Biochemist: The target is UPF0102 protein CJ255_10935 from Chloroflexota, possibly just one domain of it.

Target sequence: MSGANTPLARRNLGLCGEAAAAAHLRRAGWHIIARNWRCSVGEIDLIAQRGGLLAFVEVRTRRAGMLQGPSPEESITPTKARRLVTLAYSYLEAAAIPPDSLWRIDLIAVELDYSGRVVRLTQIEHAVEGET

Starting minibinder: QELFVVVMFKDGLQVFNIGELVDFLGNYSKESLKSLSDEELKSLVRDFLEKKGYKDIEIFVDRVQ

Predicted complex (target, then binder):
Amino acid sequence: MSGANTPLARRNLGLCGEAAAAAHLRRAGWHIIARNWRCSVGEIDLIAQRGGLLAFVEVRTRRAGMLQGPSPEESITPTKARRLVTLAYSYLEAAAIPPDSLWRIDLIAVELDYSGRVVRLTQIEHAVEGET
Amino acid sequence: QELFVVVMFKDGLQVFNIGELVDFLGNYSKESLKSLSDEELKSLVRDFLEKKGYKDIEIFVDRVQ
Repeated sequence: MSGANTPLARRNLGLCGEAAAAAHLRRAGWHIIARNWRCSVGEIDLIAQRGGLLAFVEVRTRRAGMLQGPSPEESITPTKARRLVTLAYSYLEAAAIPPDSLWRIDLIAVELDYSGRVVRLTQIEHAVEGET
Repeated sequence: QELFVVVMFKDGLQVFNIGELVDFLGNYSKESLKSLSDEELKSLVRDFLEKKGYKDIEIFVDRVQ
């Protein structure tokens, strides 16, 4: 049955989800600044800008209809949230983004069927609060 | 290097990887599609879909290193 959860299959699924997320953002007026931006501590899936707002976007993708745990739009864990904030600050420093610039971290959850149709796409704006 | 085409229909969104795109279009190789510019590829896919009666479509090309 299940090549669906091999490392290669998960990478292909993730890339499909990121392509869908990028298209969704571009239709909504965002400019995609970077994909898979990497530094020493990890990777940001998408970085996008609309007007004066910069979004760091985590993309979560799954196949529709698979039995598994919580849905993709569920809250980001505290550990992942801290990592995403660290990554965001790393980008801001590397790109010399002014310290008073507006930015946020969003989540885009994508469910794809096996034919590549997006069954559901949900954007959760401001998915990570700053430190509290 | 990966190539994806995303088609946004009025009521849906479809992602094609390169193999799916070859199957969908029917008369092209992976190499010939990869060699097209983004605008050429968009025009090709748009023409194909419009001939099949689709309207109000947007097409995005995504190339991943």

Structural biologist: All structures and binding outcomes here are computed predictions, not measurements.

Biochemist: The first mutation is E2T, in the binder's first strand, where E2 grazes target R11 and L15. Does this variant lose affinity?

Structural biologist: No, predicted affinity is preserved. T2 only brushes L15, so the glutamate probably contributes little. The starting design remains our reference, the best so far.

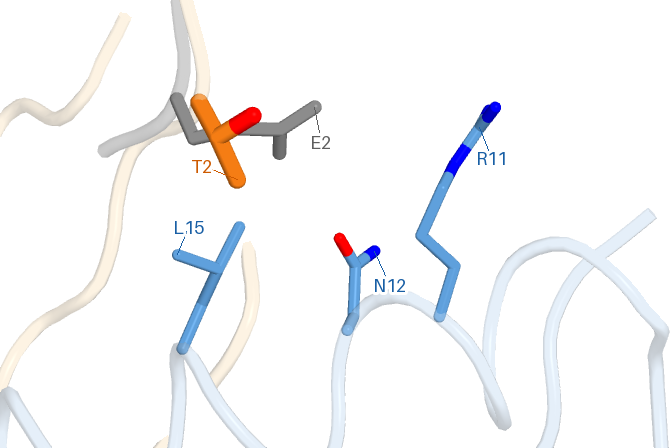
E2T near target R11, N12 and L15, with the old side chain gray, the new one orange and target residues blue. These views use one predicted model apiece and draw its polar contacts as dashes; only those that persist from model to model count as bonds in the text.

Biochemist: In the second strand, L13 touches target A20 and V118 and forms a backbone hydrogen bond with V118. Does L13I weaken or strengthen the association?

Structural biologist: It strengthens the predicted association and becomes the reference. I13 keeps both interactions with V118 but leaves A20, so the contacts don't explain the gain. Perhaps isoleucine, whose branching near the backbone suits strands, steadies the pairing.

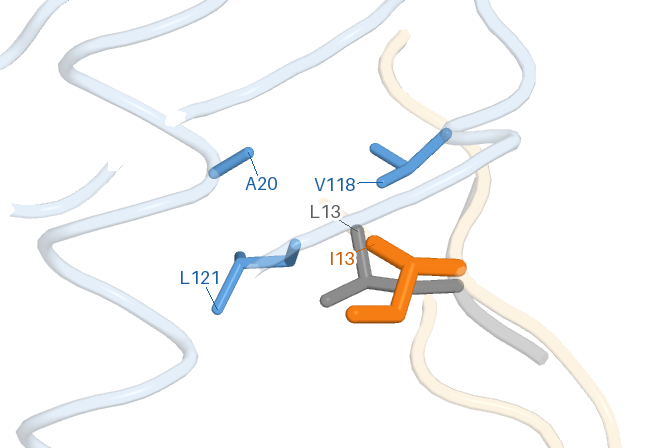
L13I with target A20, V118 and L121.

Biochemist: F4 lies against target L15, C16 and A19, helical K52 has no lasting target contact, and third-strand F60 meets target A23, R26 and R27. Would F4L+K52R+F60Y be an upgrade?

Structural biologist: No, the prediction is more of a wash, and the reference stays. L4 loses A19, Y60 loses R27, and R52 remains off the interface. The backbone of binder F9 gains a hydrogen bond to R27, so small changes may cancel.

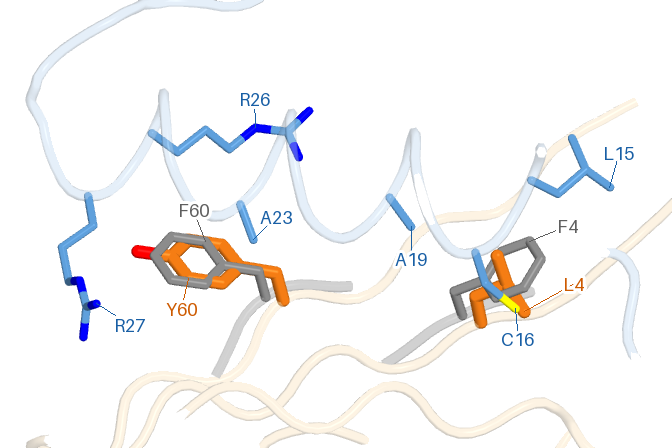
F4L and F60Y with target L15, C16, A19, A23, R26 and R27.

Biochemist: Say whether E20V+E58I+F60Y raises binding. E20, in the binder's first helix, skims target Y114 and S115, while E58 shares target R27 with F60.

Structural biologist: It doesn't; predicted binding is flat, so none is kept. V20 has no persistent contact, I58 rests against R27, and Y60 retains only A23 and R26. Neither glutamate seems essential in this combination.

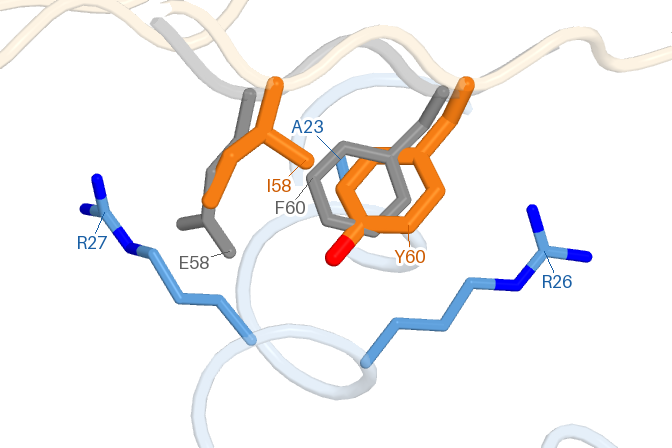
F60Y and E58I with target A23, R26 and R27.

Biochemist: First-strand M8 spans A23, H24 and R27 on a target helix. Does the M8N variant lose affinity?

Structural biologist: Yes, predicted affinity falls sharply. N8 hydrogen-bonds to R27 and the A23 backbone, and binder D11 gains a salt bridge with target R117, but the H24 contact disappears. Those polar bonds apparently cannot replace a long nonpolar side chain covering the helix.

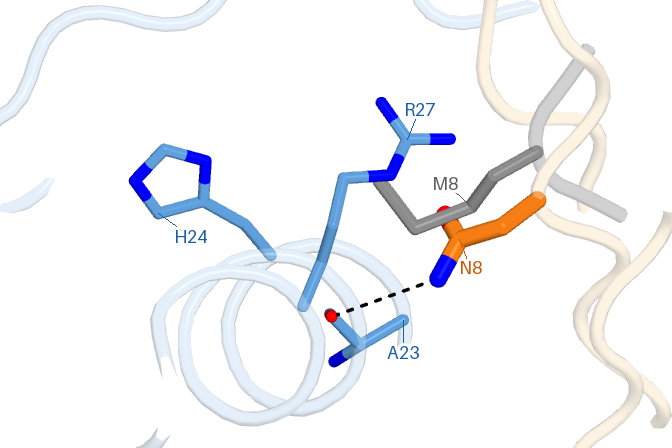
M8N with target A23, H24 and R27.

Biochemist: From that same methionine, does M8F weaken or strengthen the association?

Structural biologist: It strengthens it in the prediction, and F8 joins the reference. The ring touches the same target residues, and the backbone of binder V61 gains a hydrogen bond to target R26. A broad, rigid ring probably covers this patch better than flexible methionine.

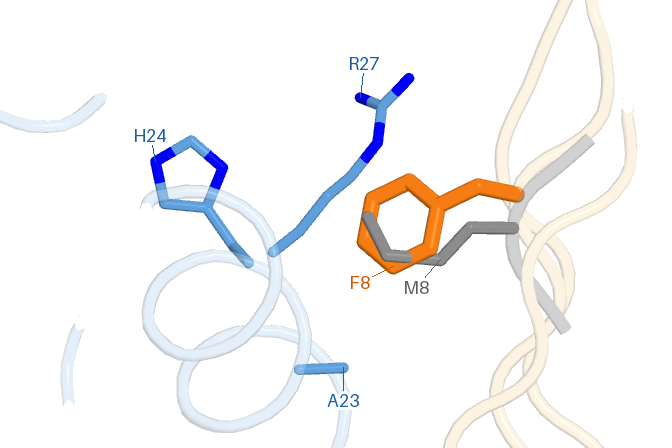
M8F with target A23, H24 and R27.

Biochemist: Nearby, V6 sits against target A19, A20 and A23. Suppose someone swapped in V6W. Would that be an upgrade?

Structural biologist: No, a large predicted downgrade, with no reliable placement of the binder. Alanines let the target helix come very close to the strand, likely leaving room for valine but not tryptophan.

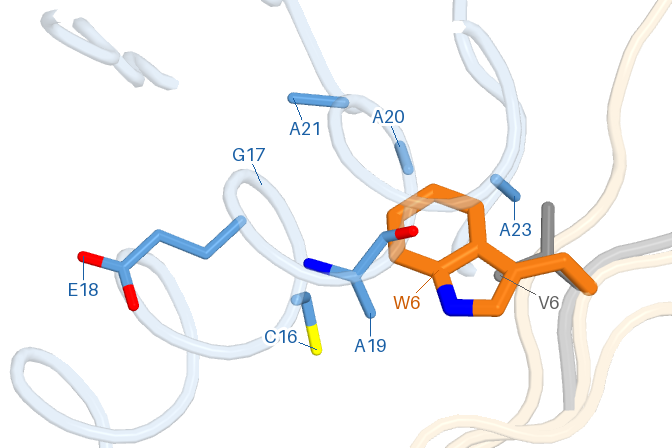
V6W laid onto the earlier design's pose, with target A19, A20, A23 and their neighbors.

Biochemist: Say whether E2W+F8L+E20D raises binding. E2 touches target L15, F8 covers target A23, H24 and R27, and E20 skims target Y114 and S115.

Structural biologist: It doesn't; it lowers predicted binding. W2 spreads over target L8, R11, N12 and L15, while D20 makes no lasting contact. The new leucine misses H24, and binder E58 and F60 lose their packing against R27. Losing the ring at position 8 may outweigh the tryptophan's added surface, but the mutations aren't separated.

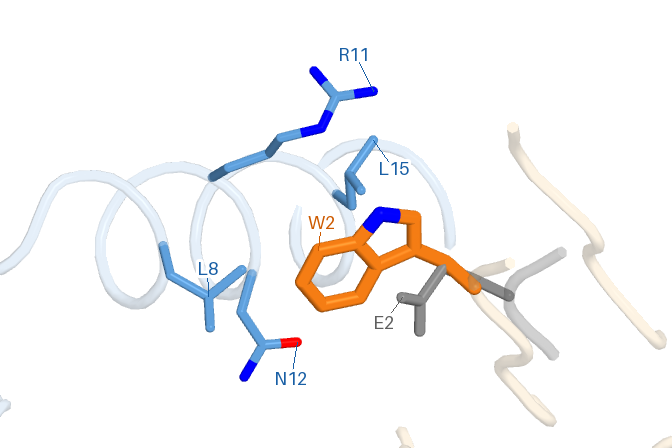
E2W with target L8, R11, N12 and L15.

Biochemist: E2 still touches target L15. Third-strand D62 contacts target A19 and forms a salt bridge with R35, while terminal Q65 has no regular partner. Does E2H+D62E+Q65N lose affinity?

Structural biologist: No, it gains predicted affinity, and all three enter the reference. H2 keeps L15, and N65 grazes target L15, R35 and N36. E62 bridges to both R26 and R35, touches A19, A22 and A23, and hydrogen-bonds to the A23 backbone. Binder V64 also settles against target L15, E18 and A19. Glutamate's longer reach could help, though no mutation can take individual credit.

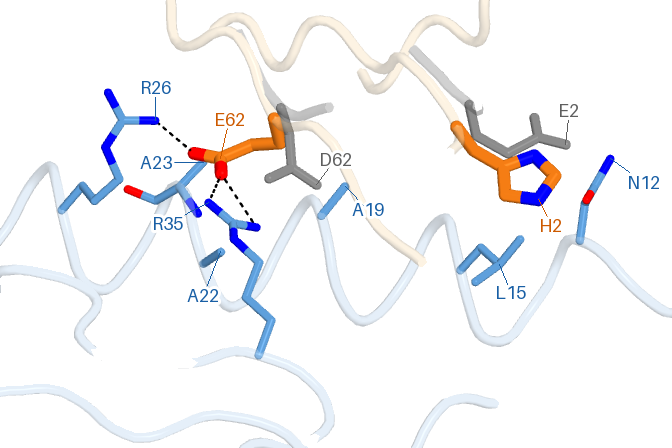
D62E and E2H with target L15, A19, A22, A23, R26 and R35.

Biochemist: Back to F8, over target A23, H24 and R27. Does F8Q weaken or strengthen the association?

Structural biologist: It weakens the predicted association. Q8 holds only R27, and binder V6 loses target A20. As with asparagine, a polar amide seems a poor cover for this patch.

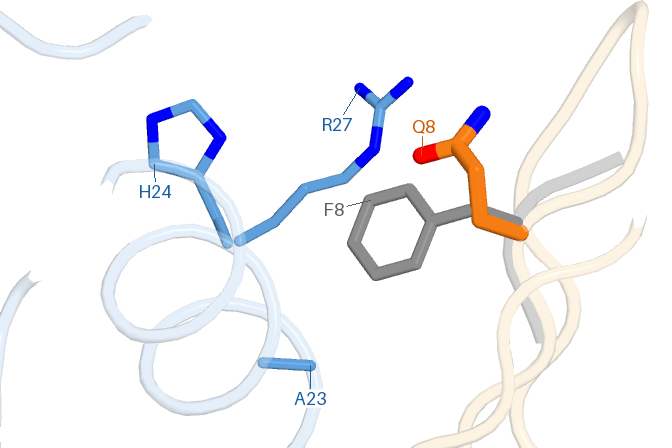
F8Q with target A23, H24 and R27.

Biochemist: Second-strand Q14 hydrogen-bonds to the backbone of target loop residues S115 and G116, and leans on G116. Would Q14L be an upgrade?

Structural biologist: No, a predicted wash, so Q14 stays. L14 gives up those bonds and lies against G116 and R117. Packing may compensate, or the bonds may be worth little when water can replace them.

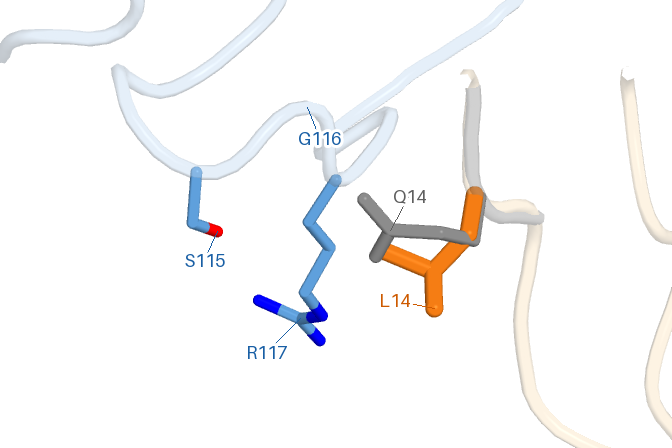
Q14L with target S115, G116 and R117.

Biochemist: Say whether F60Y alone raises binding, with F60 lying across target A23, R26 and R27.

Structural biologist: It doesn't; computed binding is flat, and F60 remains. Y60 keeps the same partners, suggesting that the ring does the work and the hydroxyl is merely tolerated.

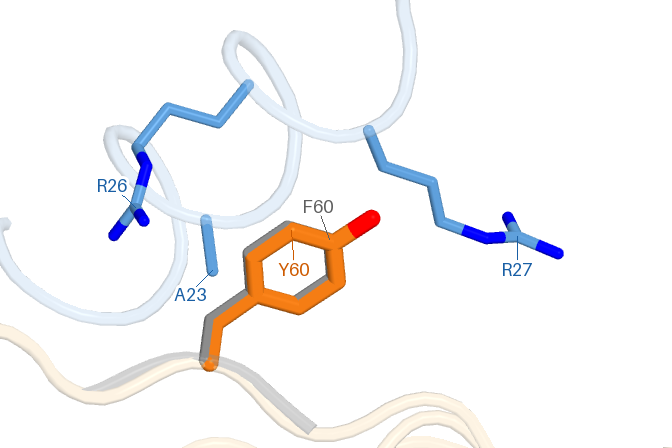
F60Y with target A23, R26 and R27.

Biochemist: E62 has its salt bridges to target R26 and R35, plus contacts with A19, A22 and A23. Does the E62Y variant lose affinity?

Structural biologist: No, modelled affinity is preserved, and we keep E62. Y62 hydrogen-bonds to target E18 and nestles among E18, A19, A22, R35 and L46, though binder F8 and V64 lose some contacts. Aromatic packing apparently substitutes for the salt bridges, so negative charge isn't obligatory here.

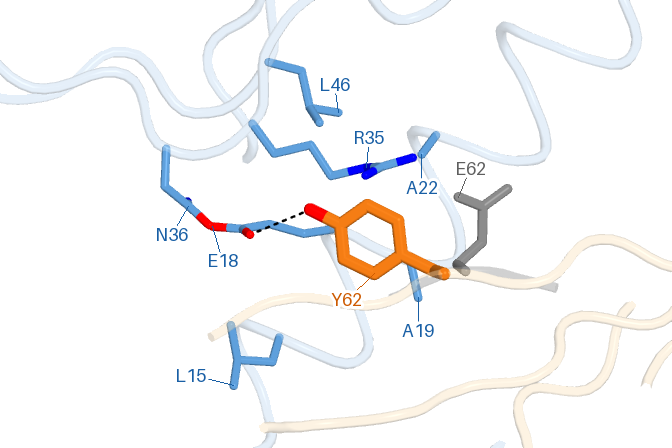
E62Y with target E18, A19, A22, R35 and L46.

Biochemist: Binder V15 touches target C16 and pairs its backbone with G116, E20 brushes target S115, and E62 bridges the two arginines. Does V15Q+E20Q+E62K weaken or strengthen the association?

Structural biologist: It greatly weakens the predicted association, and no dependable binding arrangement emerges. Lysine could be repelled by R26 and R35, and Q15 would put a polar group against C16. Either is plausible, but this variant cannot assign blame.

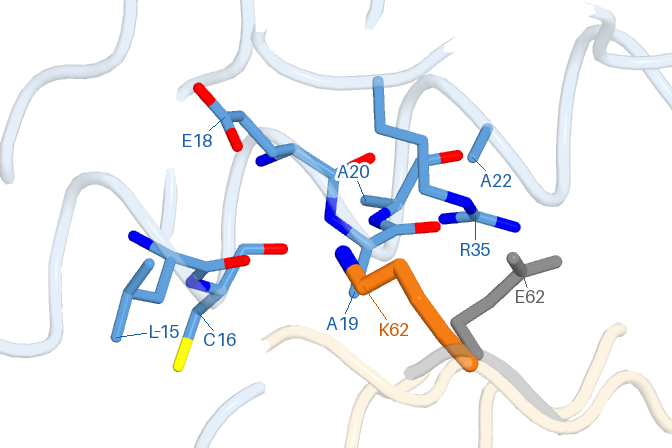
E62K laid onto the earlier design's pose, with target E18, A19, A22, R35 and their neighbors.

Biochemist: E58 rests against target R27 and forms a salt bridge with it. Suppose someone swapped in E58R. Would that be an upgrade?

Structural biologist: No, more of a wash in the prediction, and E58 stays. R58 puts positive charge near R27, while the backbone of binder D11 gains a hydrogen bond to target R117. Tolerating a charge reversal suggests that this salt bridge matters little.

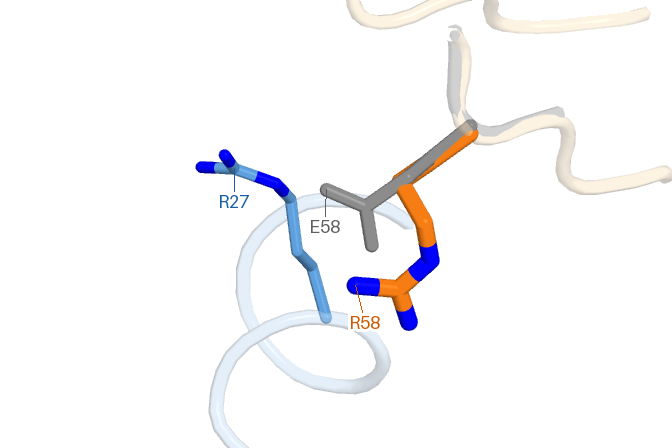
E58R with target R27.

Biochemist: Say whether F8A raises binding, removing the ring from target A23, H24 and R27.

Structural biologist: It doesn't; it lowers predicted binding. A8 reaches only R27, and binder V6, E58 and E62 each lose some packing. Being nonpolar is apparently not enough: position 8 also needs bulk, perhaps partly to seat its neighbors.

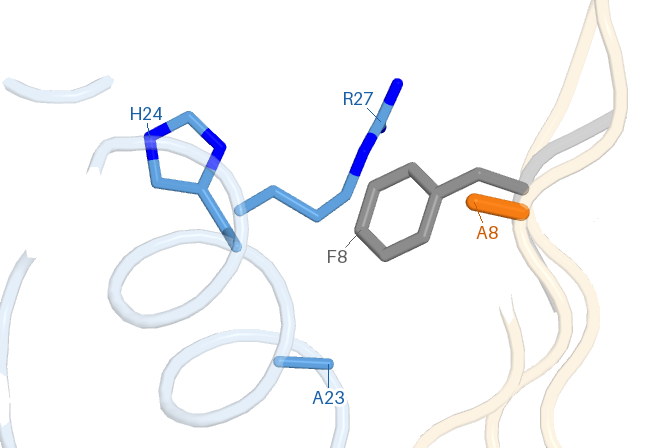
F8A with target A23, H24 and R27.

Biochemist: Q14 still hydrogen-bonds to the backbone of target S115 and G116. Does the Q14H variant lose affinity?

Structural biologist: No, affinity is expected to hold, and the reference is unchanged. H14 drops those bonds and leans on target R117, while binder V15 picks up target A20. Together with leucine, this suggests a permissive position.

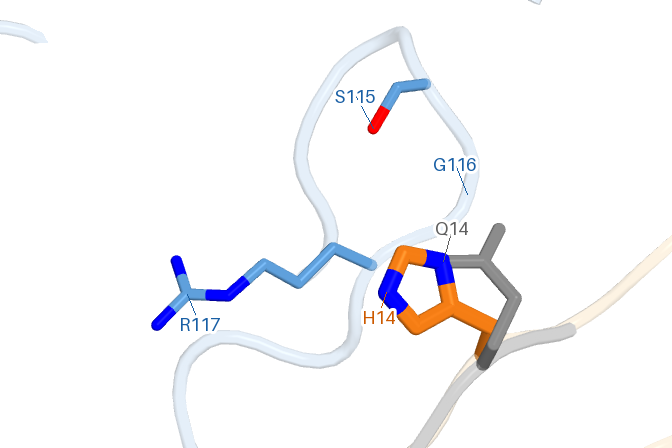
Q14H with target S115, G116 and R117.

Biochemist: F4 covers target L15, C16 and A19. Does F4Y weaken or strengthen the association?

Structural biologist: It does neither in the prediction, so F4 stays. Y4 covers the same residues, and its hydroxyl presumably finds room without adding anything useful.

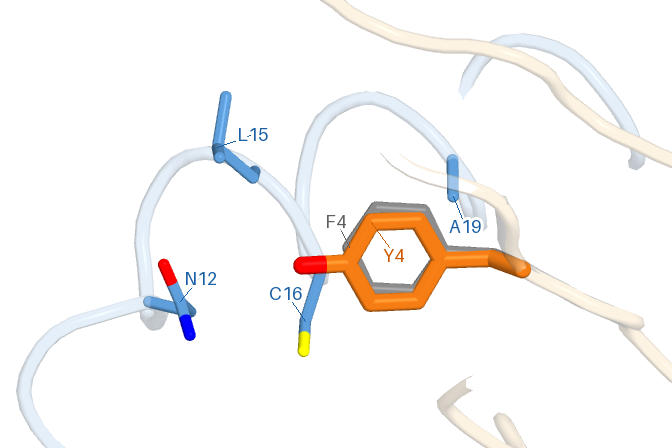
F4Y with target N12, L15, C16 and A19.

Biochemist: Would F60I be an upgrade over the ring lying across target A23, R26 and R27?

Structural biologist: No, a predicted downgrade. I60 touches the same residues, but binder V6 loses target A20, and E62 loses its packing and hydrogen bond with A23. Since tyrosine is tolerated, a flat ring probably fits along the arginines better than a branched side chain.

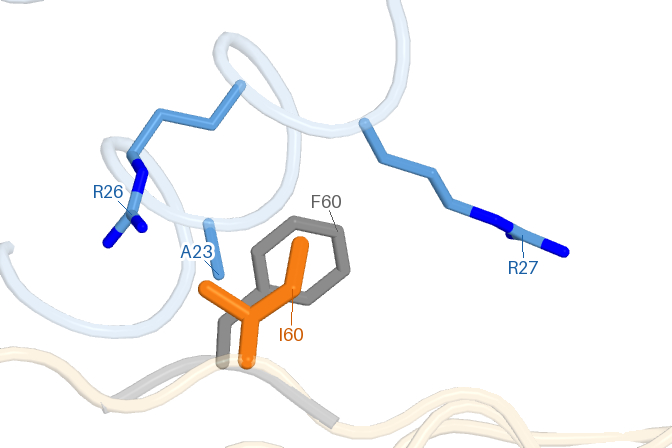
F60I with target A23, R26 and R27.

Biochemist: Which design comes out best overall?

Structural biologist: The one carrying E2H+M8F+L13I+D62E+Q65N. It is predicted to bind far better than the start, with a confidently modelled interface.

Final sequence: QHLFVVVFFKDGIQVFNIGELVDFLGNYSKESLKSLSDEELKSLVRDFLEKKGYKDIEIFVERVN

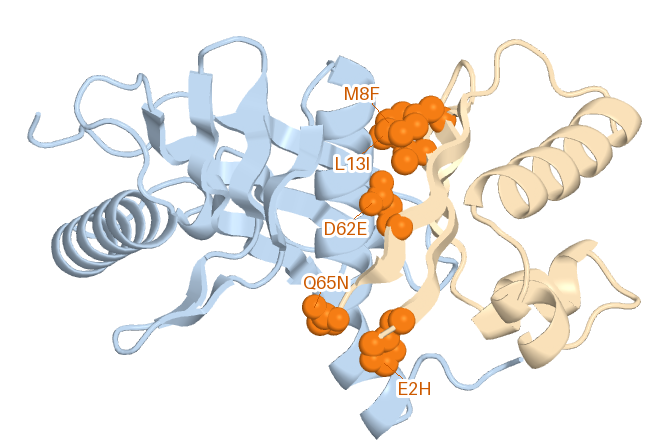
The final complex, with the target pale blue, the binder pale orange and side chains that differ from the start as orange spheres.

Biochemist: What does this target want from a binder?

Structural biologist: The predictions favor a largely nonpolar sheet laid against the target helix from L15 to R27, with the backbones of binder I13 and V15 paired to target V118 and G116. Binder position 6 suits a compact residue like valine, facing the target's alanines. Position 8 does best with phenylalanine over A23, H24 and R27, and position 60 wants phenylalanine or tyrosine beside R26 and R27. Position 4 takes either ring, and position 13 prefers isoleucine to leucine. Position 62 accepts glutamate between the target's R26 and R35, or tyrosine packing nearby. Binder positions 14 and 58 are forgiving despite their polar bonds.

The predictions argue against tryptophan at 6, small or polar residues at 8, and isoleucine at 60. Glutamine at 15 and lysine at 62 are also suspect, though they appear only together. Overall, side chains that fit the helix closely seem to matter more than extra hydrogen bonds or salt bridges.